Target, a Nif11 domain-containing protein from Cyanophyceae: MASLFDQNFRYTDRARAIFKELQRNLHPIYRELMEEGFSPREITALVTSAAAQTENAAIAEWEEARGSSHNRAESQTTA

Starting antibody Fv: VH: QVQLQQWGAGLLKPSETLSLTCGVYGESLDIYAWSWVRQPPGKRLEWIGEINYFGMISYHPSLKSRVTISLDMSKNQFSLNLTSVTAADTAVYFCARPSGEGFYGFAPWGQGTLVTVSS VL: DIQMTQSPSFVSASVGDRVTITCRASQGIKVPLAWYQQKPGKAPKLVIYADHNRASGVPSRFSGSGSGTEFTLTISSLQPEDFATYYCQHDDARSSFGQGTKLEIK

Modelled complex:
């Protein structure tokens, strides 16, 4: 199972790679919007809100996939 | 306009600890991940590791047990310690950071420090 | 880790020649590739980042291309200042570099 931290509470190499990828994806967005006249703080407010909304949708998908797997295992046990 | 300037001892005996420092001028350490790279004479560049302000640290697996990279925010410097050196650690050592073009590639680099470990 | 292999190891060329240097990854890479120029006694200089973008101040005669496992650096009309050693880099969390291609004057 993927993890952001190893058993010594240090960031995994995978976590570091994800962080770098996120930075590289955000950079052109900030650059383009600053050219339009938005401040970095305004852009961060939008990015933060978009991430929160994306997380809400992702949680629903994540829980559904785990619930379906969990329900299937329980059904087999009780049947 | 940003400049990386490095210093430290260049001649070591086997089993000693290599210690290098990179001073960062023209920007704060909290913007980038800060890296050390070395180049043995006549050989390819070898990435050693990096550290960022948020506590993300990574080291090359072959060096992980001997290497420590640290930030000193008050001096705007970062450092490399490599313990238990052997002749195989003889190289020019560079500090570097990702470019300002979206964090791709390394630019700028420090001027390099030749470290020689006597046999 | 991904190993980067450059070819050729040496190029002997004249001013005005077109030169192509190849970098091959040991497996397909999605993370971008960089190219550096290094002259003796100097730090590497970034030439190409993110596969094909020229770094600031790099002349238009330098270009990068490729994807997956095979990448190229091309110098369309060689100038006297271009004689150097060139390195590719898999620009990932654990950067790995090619062994270099030395470009010499014929």
């Amino acid at each position: 199972m993927a993890s952001l931290f190893d058993q010594n509470f240090r960031y995994t190499d995978r976590a570091r790679a994800i962080f770098k990828e996120l930075q590289r994806n955000l950079h052109p967005i900030y650059r383009e919007l600053m050219e339009e006249g938005f401040s970095p703080r305004e852009i961060t407010a939008l990015v933060t809100s978009a991430a929160a909304q994306t997380e809400n949708a992702a949680i629903a998908e994540w829980e559904e996939a785990r619930g379906s797997s969990h329900n299937r295992a329980e059904s087999q046990t009780t049947a | 306009q940003v400049q990386l300037q490095q210093w430290g001892a260049g001649l070591l005996k086997p089993s000693e600890t290599l210690s290098l420092t990179c001073g960062v001028y023209g920007e704060s350490l909290d913007i980038y991940a800060w890296s050390w790279v070395r180049q043995p004479p006549g050989k390819r560049l070898e990435w050693i590791g990096e550290i960022n302000y948020f506590g993300m640290i990574s080291y090359h697996p072959s060096l992980k047990s001997r290497v420590t990279i640290s930030l000193d925010m008050s001096k705007n410097q970062f450092s490399l310690n490599l313990t238990s050196v052997t002749a195989a650690d003889t190289a020019v050592y560079f500090c570097a950071r990702p470019s300002g073009e979206g964090f791709y590639g390394f630019a700028p680099w420090g001027q390099g420090t030749l470290v020689t470990v006597s046999s | 880790d991904i190993q980067m292999t450059q070819s050729p190891s040496f190029v002997s060329a004249s001013v005005g020649d077109r030169v192509t240097i190849t970098c091959r990854a040991s497996q397909g890479i999605k993370v971008p590739l960089a190219w550096y120029q290094q002259k003796p006694g100097k730090a590497p200089k970034l030439v190409i980042y993110a596969d094909h973008n020229r770094a600031s101040g790099v002349p238009s005669r330098f270009s990068g291309s490729g994807s997956g496992t095979e990448f190229t650096l091309t110098i369309s009309s060689l100038q006297p200042e271009d004689f150097a050693t060139y390195y590719c880099q898999h620009d990932d969390a654990r950067s790995s570099f090619g062994q270099g291609t030395k470009l010499e004057i014929k």

The site was a mostly helical stretch of the target from D13 to H27, flanked by Y11 in a loop and by R31. It presented the basic side chains of R16, K20 and R24, the acidic D13 and E21, and the rings of Y11, F19 and H27. The antibody met it mainly through CDR-H2, CDR-H3 and CDR-L3. Binder residues carry the prefix H: (heavy) or L: (light) and are numbered sequentially along each chain; residues without a prefix belong to the target. All structures came from modelling, and effects on binding were predicted by evaluating those structures, not measured.

Trial 1 introduced H:E50H and L:D91T into the starting Fv, the initial working design. H:E50 in CDR-H2 had formed salt bridges with R16 and K20, while L:D91 in CDR-L3 held R24 through a salt bridge and a backbone hydrogen bond. Predicted affinity fell sharply, and the variant could not be placed reliably on the target. Removing acidic partners from this basic surface was the likely cause, though their separate contributions were unresolved.

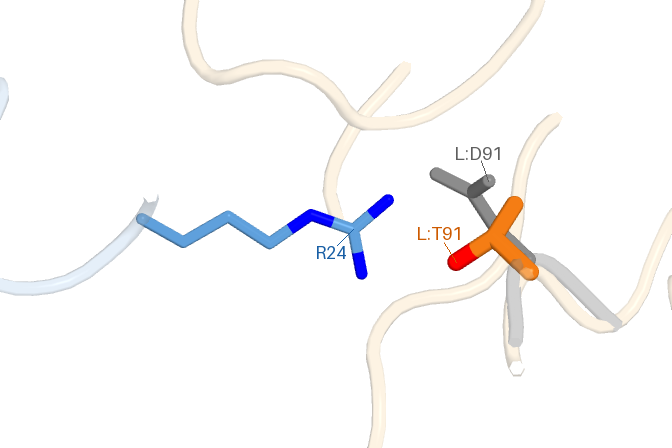
L:D91T near R24, with the variant superimposed on the earlier pose; in close-ups the old side chain is gray, the new one orange and target residues blue. Here and below, any dashes link polar atoms that lie close in one sampled model; the discussion ignores those that don't recur across predictions.

Trial 2 combined H:S58A with H:F103Y. H:S58 had hydrogen-bonded to D13 and R16, and H:F103 in CDR-H3 lay against Q23 and H27, with a backbone hydrogen bond to R24. Predicted affinity increased, and this variant became the working design. H:A58 gave up the hydrogen bonds but still rested against R16, while H:Y103 kept the earlier contacts and added packing against R24. The tyrosine's wider contact may have helped, but neither substitution was tested alone.

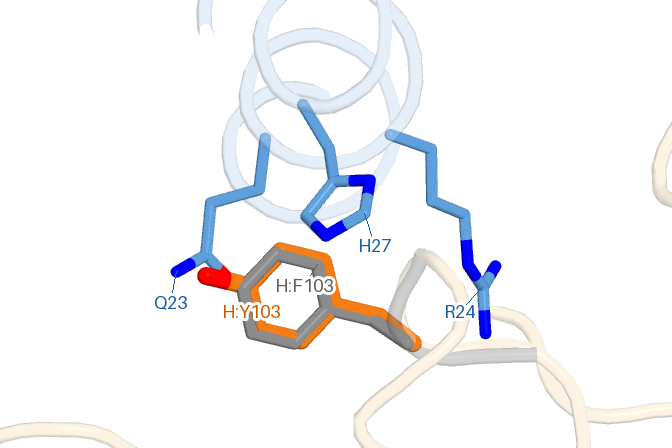
H:F103Y with Q23, R24 and H27.

In trial 3, H:Y104W enlarged a ring that lay against R24, and L:R94E reversed a charge that paired with D13 while sitting close to R16. Predicted affinity was much lower, and no dependable complex emerged. A glutamate would probably repel D13, and the larger indole may have fitted poorly beside R24.

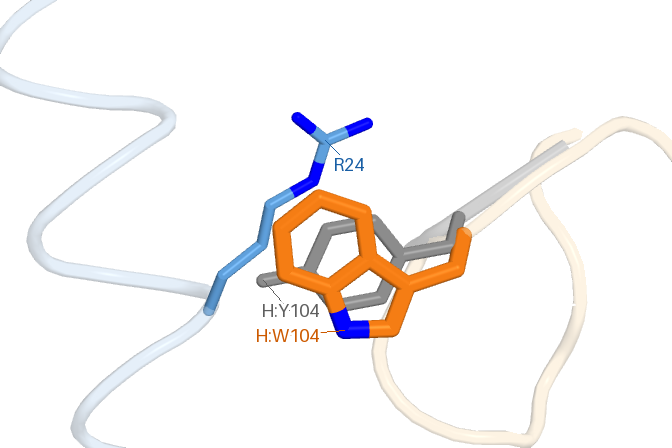
H:Y104W beside R24.

Trial 4 comprised H:S99G, L:V31T and L:D92E. H:S99 had no persistent target contact, L:V31 grazed R24, and L:D92 made a backbone hydrogen bond with K20. Predicted affinity was essentially unchanged, so the working design was retained. L:E92 kept its bond and reached A17, but neither H:G99 nor L:T31 engaged the target. Backbone hydrogen bonds from H:G100 to H27 and R31, and from L:D91 to R24, disappeared, so gains and losses may have cancelled.

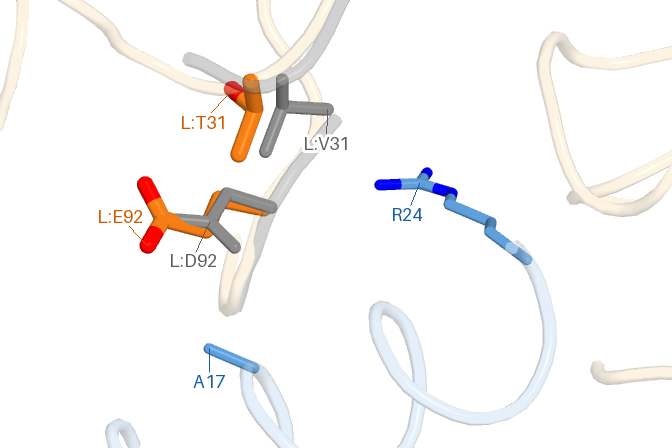
L:D92E and L:V31T with A17 and R24.

Trial 5 altered CDR-H3 with H:G102N and H:Y103R. The glycine had only brushed R24 and H27, whereas the tyrosine spanned Q23, R24 and H27. The variant was expected to be a weaker binder. H:N102 met P28, and H:R103 retained the Q23 contact and the backbone bond but no longer lay against R24 or H27. H:G100 also lost its bond to H27. Exchanging a ring for a positive charge near R24 was plausibly unfavorable.

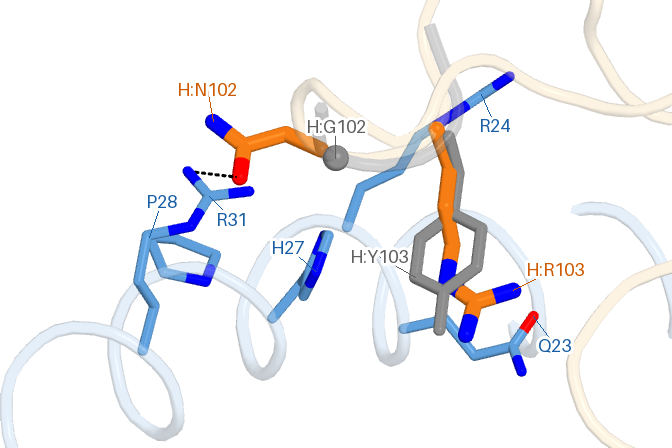
H:Y103R and H:G102N with Q23, R24, H27, P28 and R31.

Trial 6 paired H:M56V with L:V31W. H:M56 in CDR-H2 had nestled among Y11, R16 and F19, and L:V31 lay at the edge of R24. Predicted affinity decreased steeply, leaving the binding orientation uncertain. A short, branched valine probably could not fill the patch as the flexible methionine had, although crowding by the tryptophan was also possible.

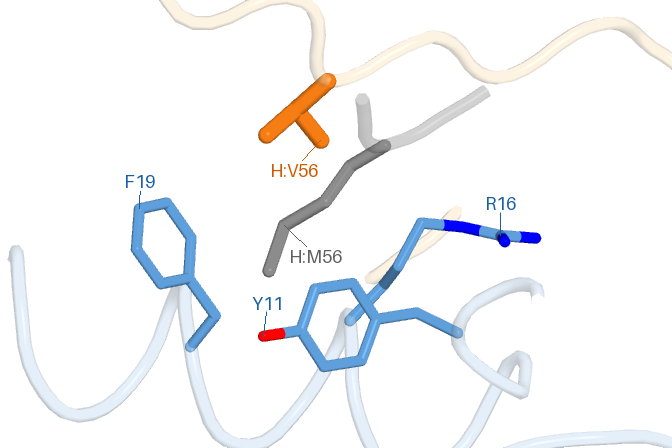
H:M56V with Y11, R16 and F19.

The substitutions in trial 7 were H:A58D, at a contact with R16, and L:D92V, at the backbone hydrogen bond to K20. A far weaker binder was expected, and modelling gave no trustworthy arrangement. Although aspartate can pair with arginine, here it would also have lain near the acidic D13. The valine, meanwhile, removed a negative charge near K20.

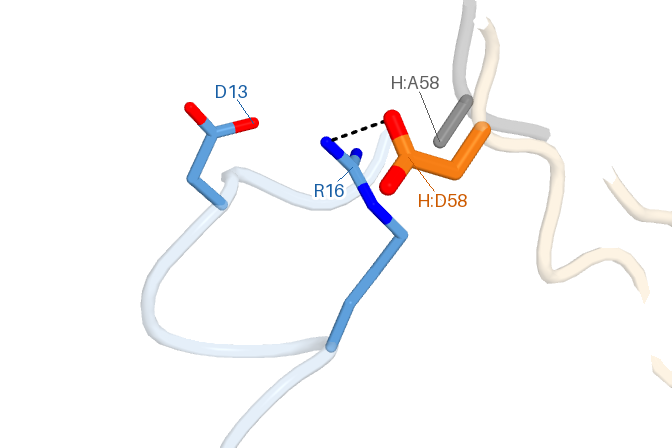
H:A58D with D13 and R16.

Trial 8 replaced adjacent CDR-L3 aspartates through L:D91T and L:D92L. In the working design, L:D91 formed salt bridges with K20 and R24, and L:D92 bonded to K20 through the backbone. Predicted affinity fell a long way, with no well-defined complex. As in trial 1, the result suggested that this basic face needed acidic residues opposite it.

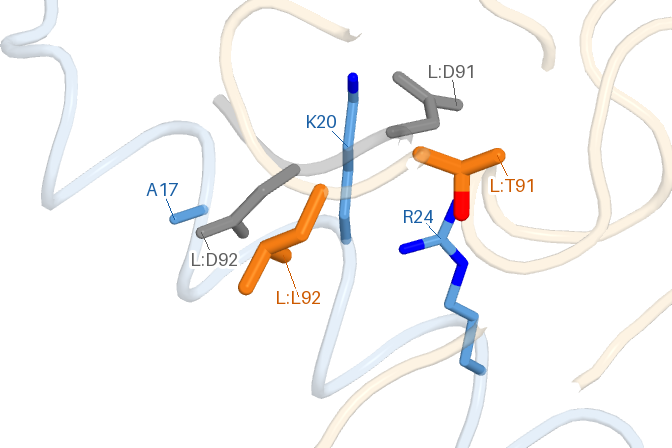
L:D91T and L:D92L with A17, K20 and R24, superimposed on the earlier pose.

Trial 9 combined H:G102L, at the glycine skirting R24 and H27, with L:R94E, at the salt bridge to D13. Predicted affinity was far lower, and the placement was unreliable. The charge reversal shared with trial 3 again implicated repulsion from D13, but leucine could also have distorted the CDR-H3 loop.

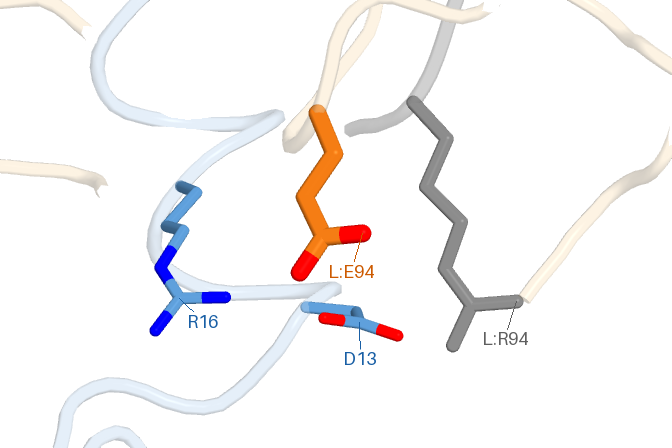
L:R94E with D13 and R16.

In trial 10, H:E50W replaced a salt-bridge partner of K20, and H:Y103N replaced the ring against Q23, R24 and H27. There was a large decrease in predicted affinity, and no credible binding mode was found. Tryptophan offered bulk without a complementary charge, while asparagine was probably too small to cover the tyrosine's surface.

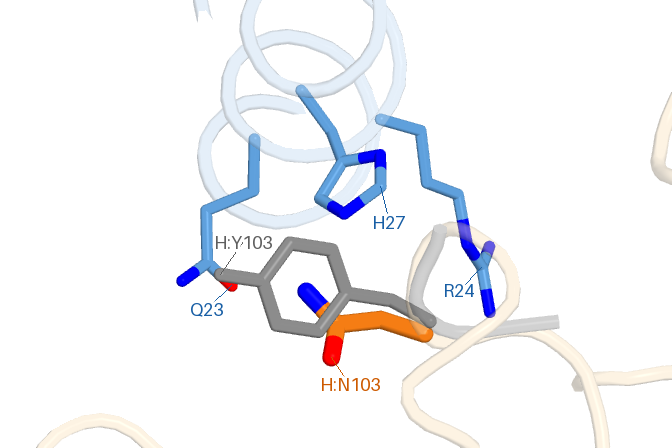
H:Y103N with Q23, R24 and H27, superimposed on the earlier pose.

Trial 11 brought together H:I31S, H:Y53S and L:D92E. Neither H:I31 in CDR-H1 nor H:Y53 in CDR-H2 had a lasting target contact, and L:D92 made its backbone bond to K20. Predicted affinity rose, and all three substitutions entered the working design. The serines stayed clear of the target, while the longer L:E92 preserved the charge and the bond and added contact with A17. That contact had also appeared in trial 4 without a net gain, so the serines may have contributed indirectly.

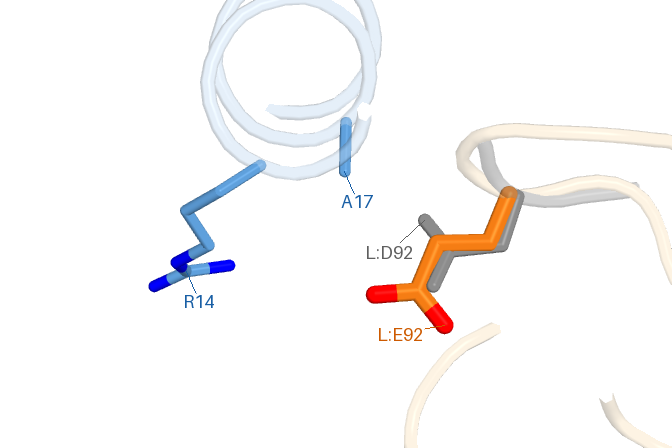
L:D92E with R14 and A17.

Trial 12 shortened two CDR-H3 side chains with H:E101D and H:Y103S. H:E101 had formed a salt bridge with R31, and H:Y103 covered Q23, R24 and H27. The variant was expected to be a much weaker binder. H:D101 left R31 and moved onto the tyrosine's former patch, hydrogen-bonding to R24 and H27, while H:S103 only grazed R24. H:Y104 lost its packing against R24, and the H:G100–H27 and L:D91–R24 backbone bonds vanished. The rearranged loop apparently could not make up for these losses.

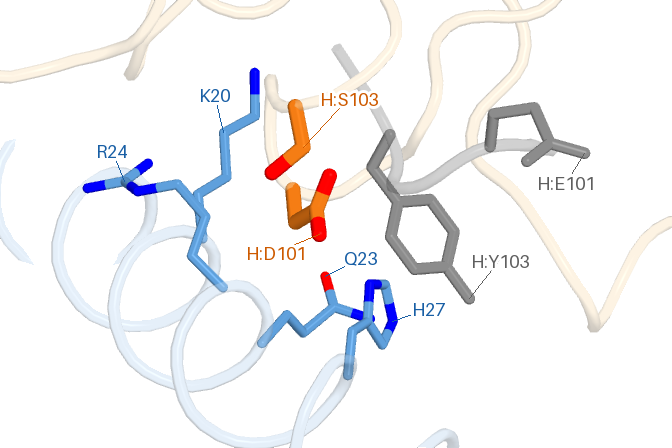
H:E101D and H:Y103S with K20, Q23, R24 and H27, the old binder superimposed on the new pose.

Trial 13 introduced H:F54T and H:G55M at CDR-H2 positions that each touched Y11 only lightly. Predicted affinity decreased. Both new residues remained just as marginal to Y11, so the contacts did not explain the result; an effect of replacing glycine on loop shape was one possibility.

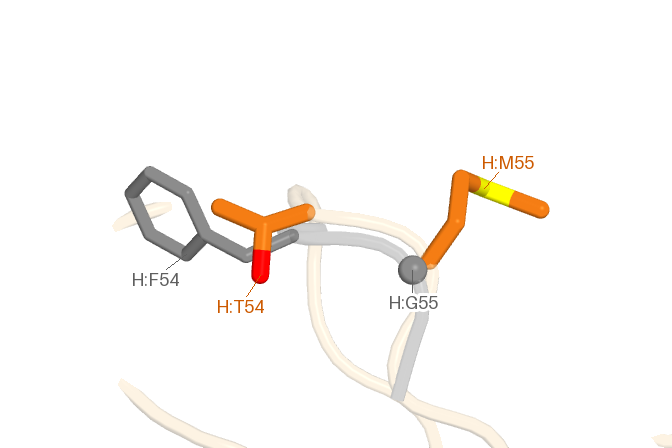
H:F54T and H:G55M, with no target residue close enough to be drawn.

Trial 14 comprised H:A58L, H:G102P and L:D91Y. The alanine had rested against R16, the glycine bordered R24 and H27, and the aspartate paired with K20 and R24. Predicted affinity fell heavily, and the model did not settle on a convincing complex. Lost salt bridges, crowding at R16 and a proline-constrained CDR-H3 could each have contributed.

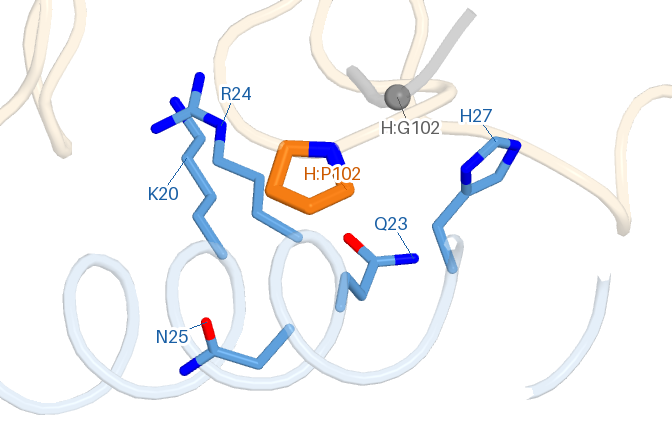
H:G102P with K20, Q23, R24, N25 and H27, superimposed on the earlier pose.

Trial 15 combined H:E101D, L:E92D and L:R94T. H:E101 had paired with R31, L:E92 contacted A17 and K20, and L:R94 paired with D13. Predicted affinity was much lower. H:D101 merely brushed H27, L:D92 kept the K20 bond but lost A17, and L:T94 made no consistent contact. H:E50 regained its salt bridge with R16, apparently too little to compensate. Shorter side chains seemed unable to reach their partners even when the charge was conserved.

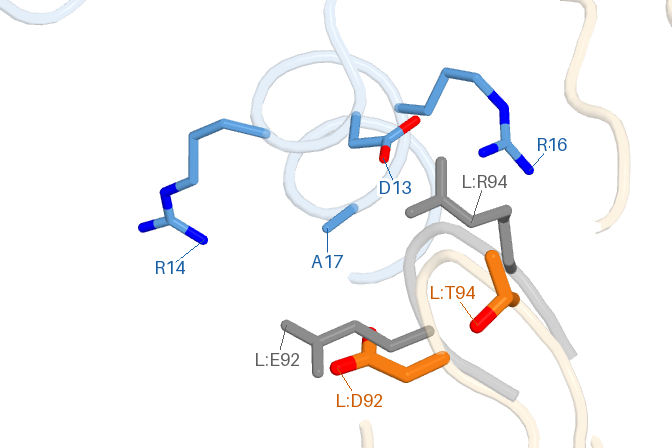
L:E92D and L:R94T with D13, R14, R16 and A17.

In trial 16, H:N52Y accompanied H:Y103M. H:N52 in CDR-H2 had made slight contact with F19, and H:Y103 lay across Q23, R24 and H27. A weaker binder was expected. H:Y52 and H:F54 now packed against F19, and L:A93 gained a backbone bond to K20. H:M103 kept Q23, H27 and the backbone bond but lost the packing against R24. The missing ring may have outweighed the added contacts.

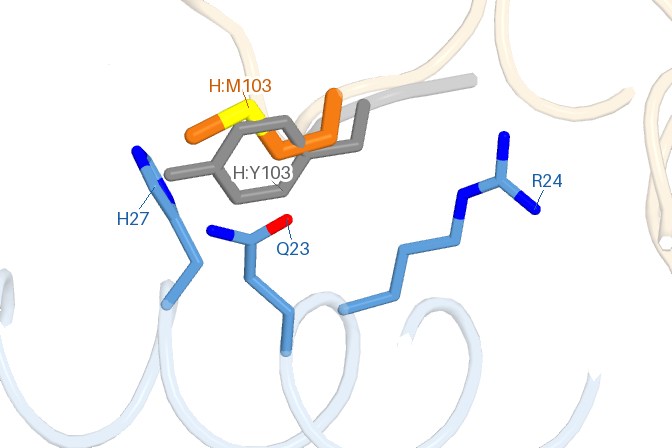
H:Y103M with Q23, R24 and H27.

Trial 17 paired H:N52Y, again beside F19, with H:Y103N at the same aromatic contact. Predicted affinity was lower than that of the working design. The same gains appeared at F19 and K20, while H:N103 hydrogen-bonded to Q23 and R24 without the tyrosine's packing. Polar bonds seemed a poor replacement for the ring, although H:N52Y could itself have been costly in both trials.

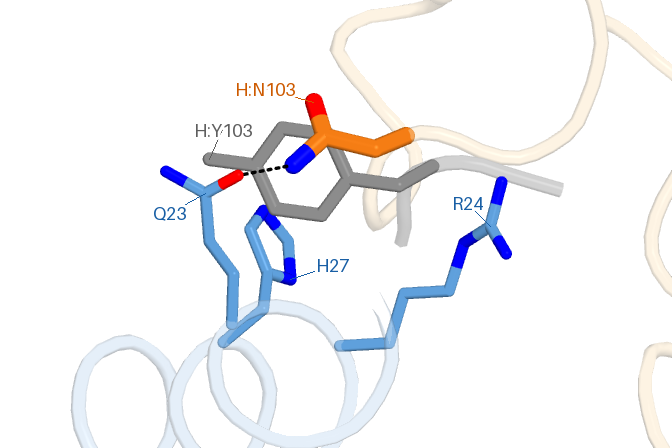
H:Y103N with Q23, R24 and H27.

Trial 18 introduced H:S99G in CDR-H3 and L:P32S in CDR-L1, neither of whose original residues regularly touched the target. Predicted affinity increased, and both were carried forward. H:G99 remained out of contact and L:S32 just reached R24, while the H:G100–H27 bond, the H:E101–R31 salt bridge and the packing of H:Y103 against R24 were lost. The contacts did not account for the gain, which may have reflected greater freedom in the loops.

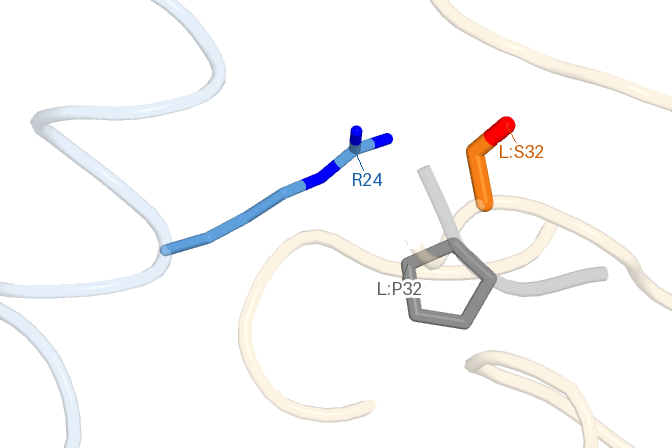
L:P32S beside R24.

The trial 18 variant was the best overall, carrying H:I31S, H:Y53S, H:S58A, H:S99G, H:F103Y, L:P32S and L:D92E. Its predicted affinity was far higher than that of the starting Fv, although its modelled interface was only moderately confident.

Final design: VH: QVQLQQWGAGLLKPSETLSLTCGVYGESLDSYAWSWVRQPPGKRLEWIGEINSFGMIAYHPSLKSRVTISLDMSKNQFSLNLTSVTAADTAVYFCARPGGEGYYGFAPWGQGTLVTVSS VL: DIQMTQSPSFVSASVGDRVTITCRASQGIKVSLAWYQQKPGKAPKLVIYADHNRASGVPSRFSGSGSGTEFTLTISSLQPEDFATYYCQHDEARSSFGQGTKLEIK

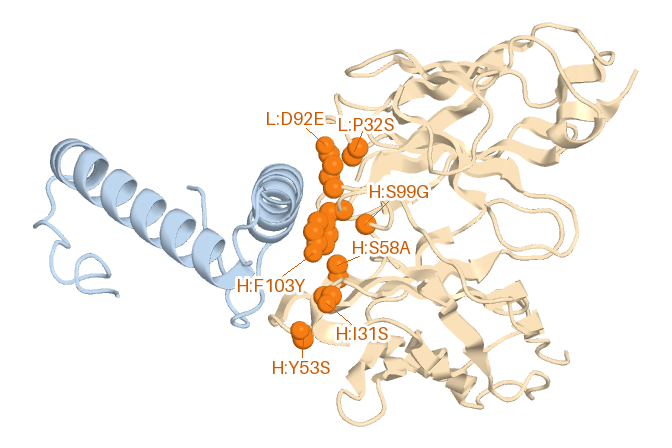
The whole final complex, with the target pale blue, the binder pale orange and side chains that differ from the start as orange spheres.

Overall, the predictions favored charge complementarity along the helix, with packing at either end. Acidic H:E50 and L:D91 faced K20, L:D91 also held R24, and L:E92 bonded to K20 through the backbone. The target's acids were met by basic residues, L:R94 at D13 and L:K30 at E21. The packing favored an aromatic ring at H:103 against Q23 and H27, tyrosine at H:104 against R24, methionine at H:56 among Y11, R16 and F19, and a small side chain at H:58 beside R16.

The predictions disfavored removing the acids at H:50, L:91 or L:92, replacing L:R94, or losing the ring at H:103. Variants that shortened H:M56 or H:E101, placed aspartate or leucine at H:58, or replaced glycine at H:55 or H:102 also had lower predicted affinity. Because every trial combined substitutions, these preferences remained inferences about individual positions.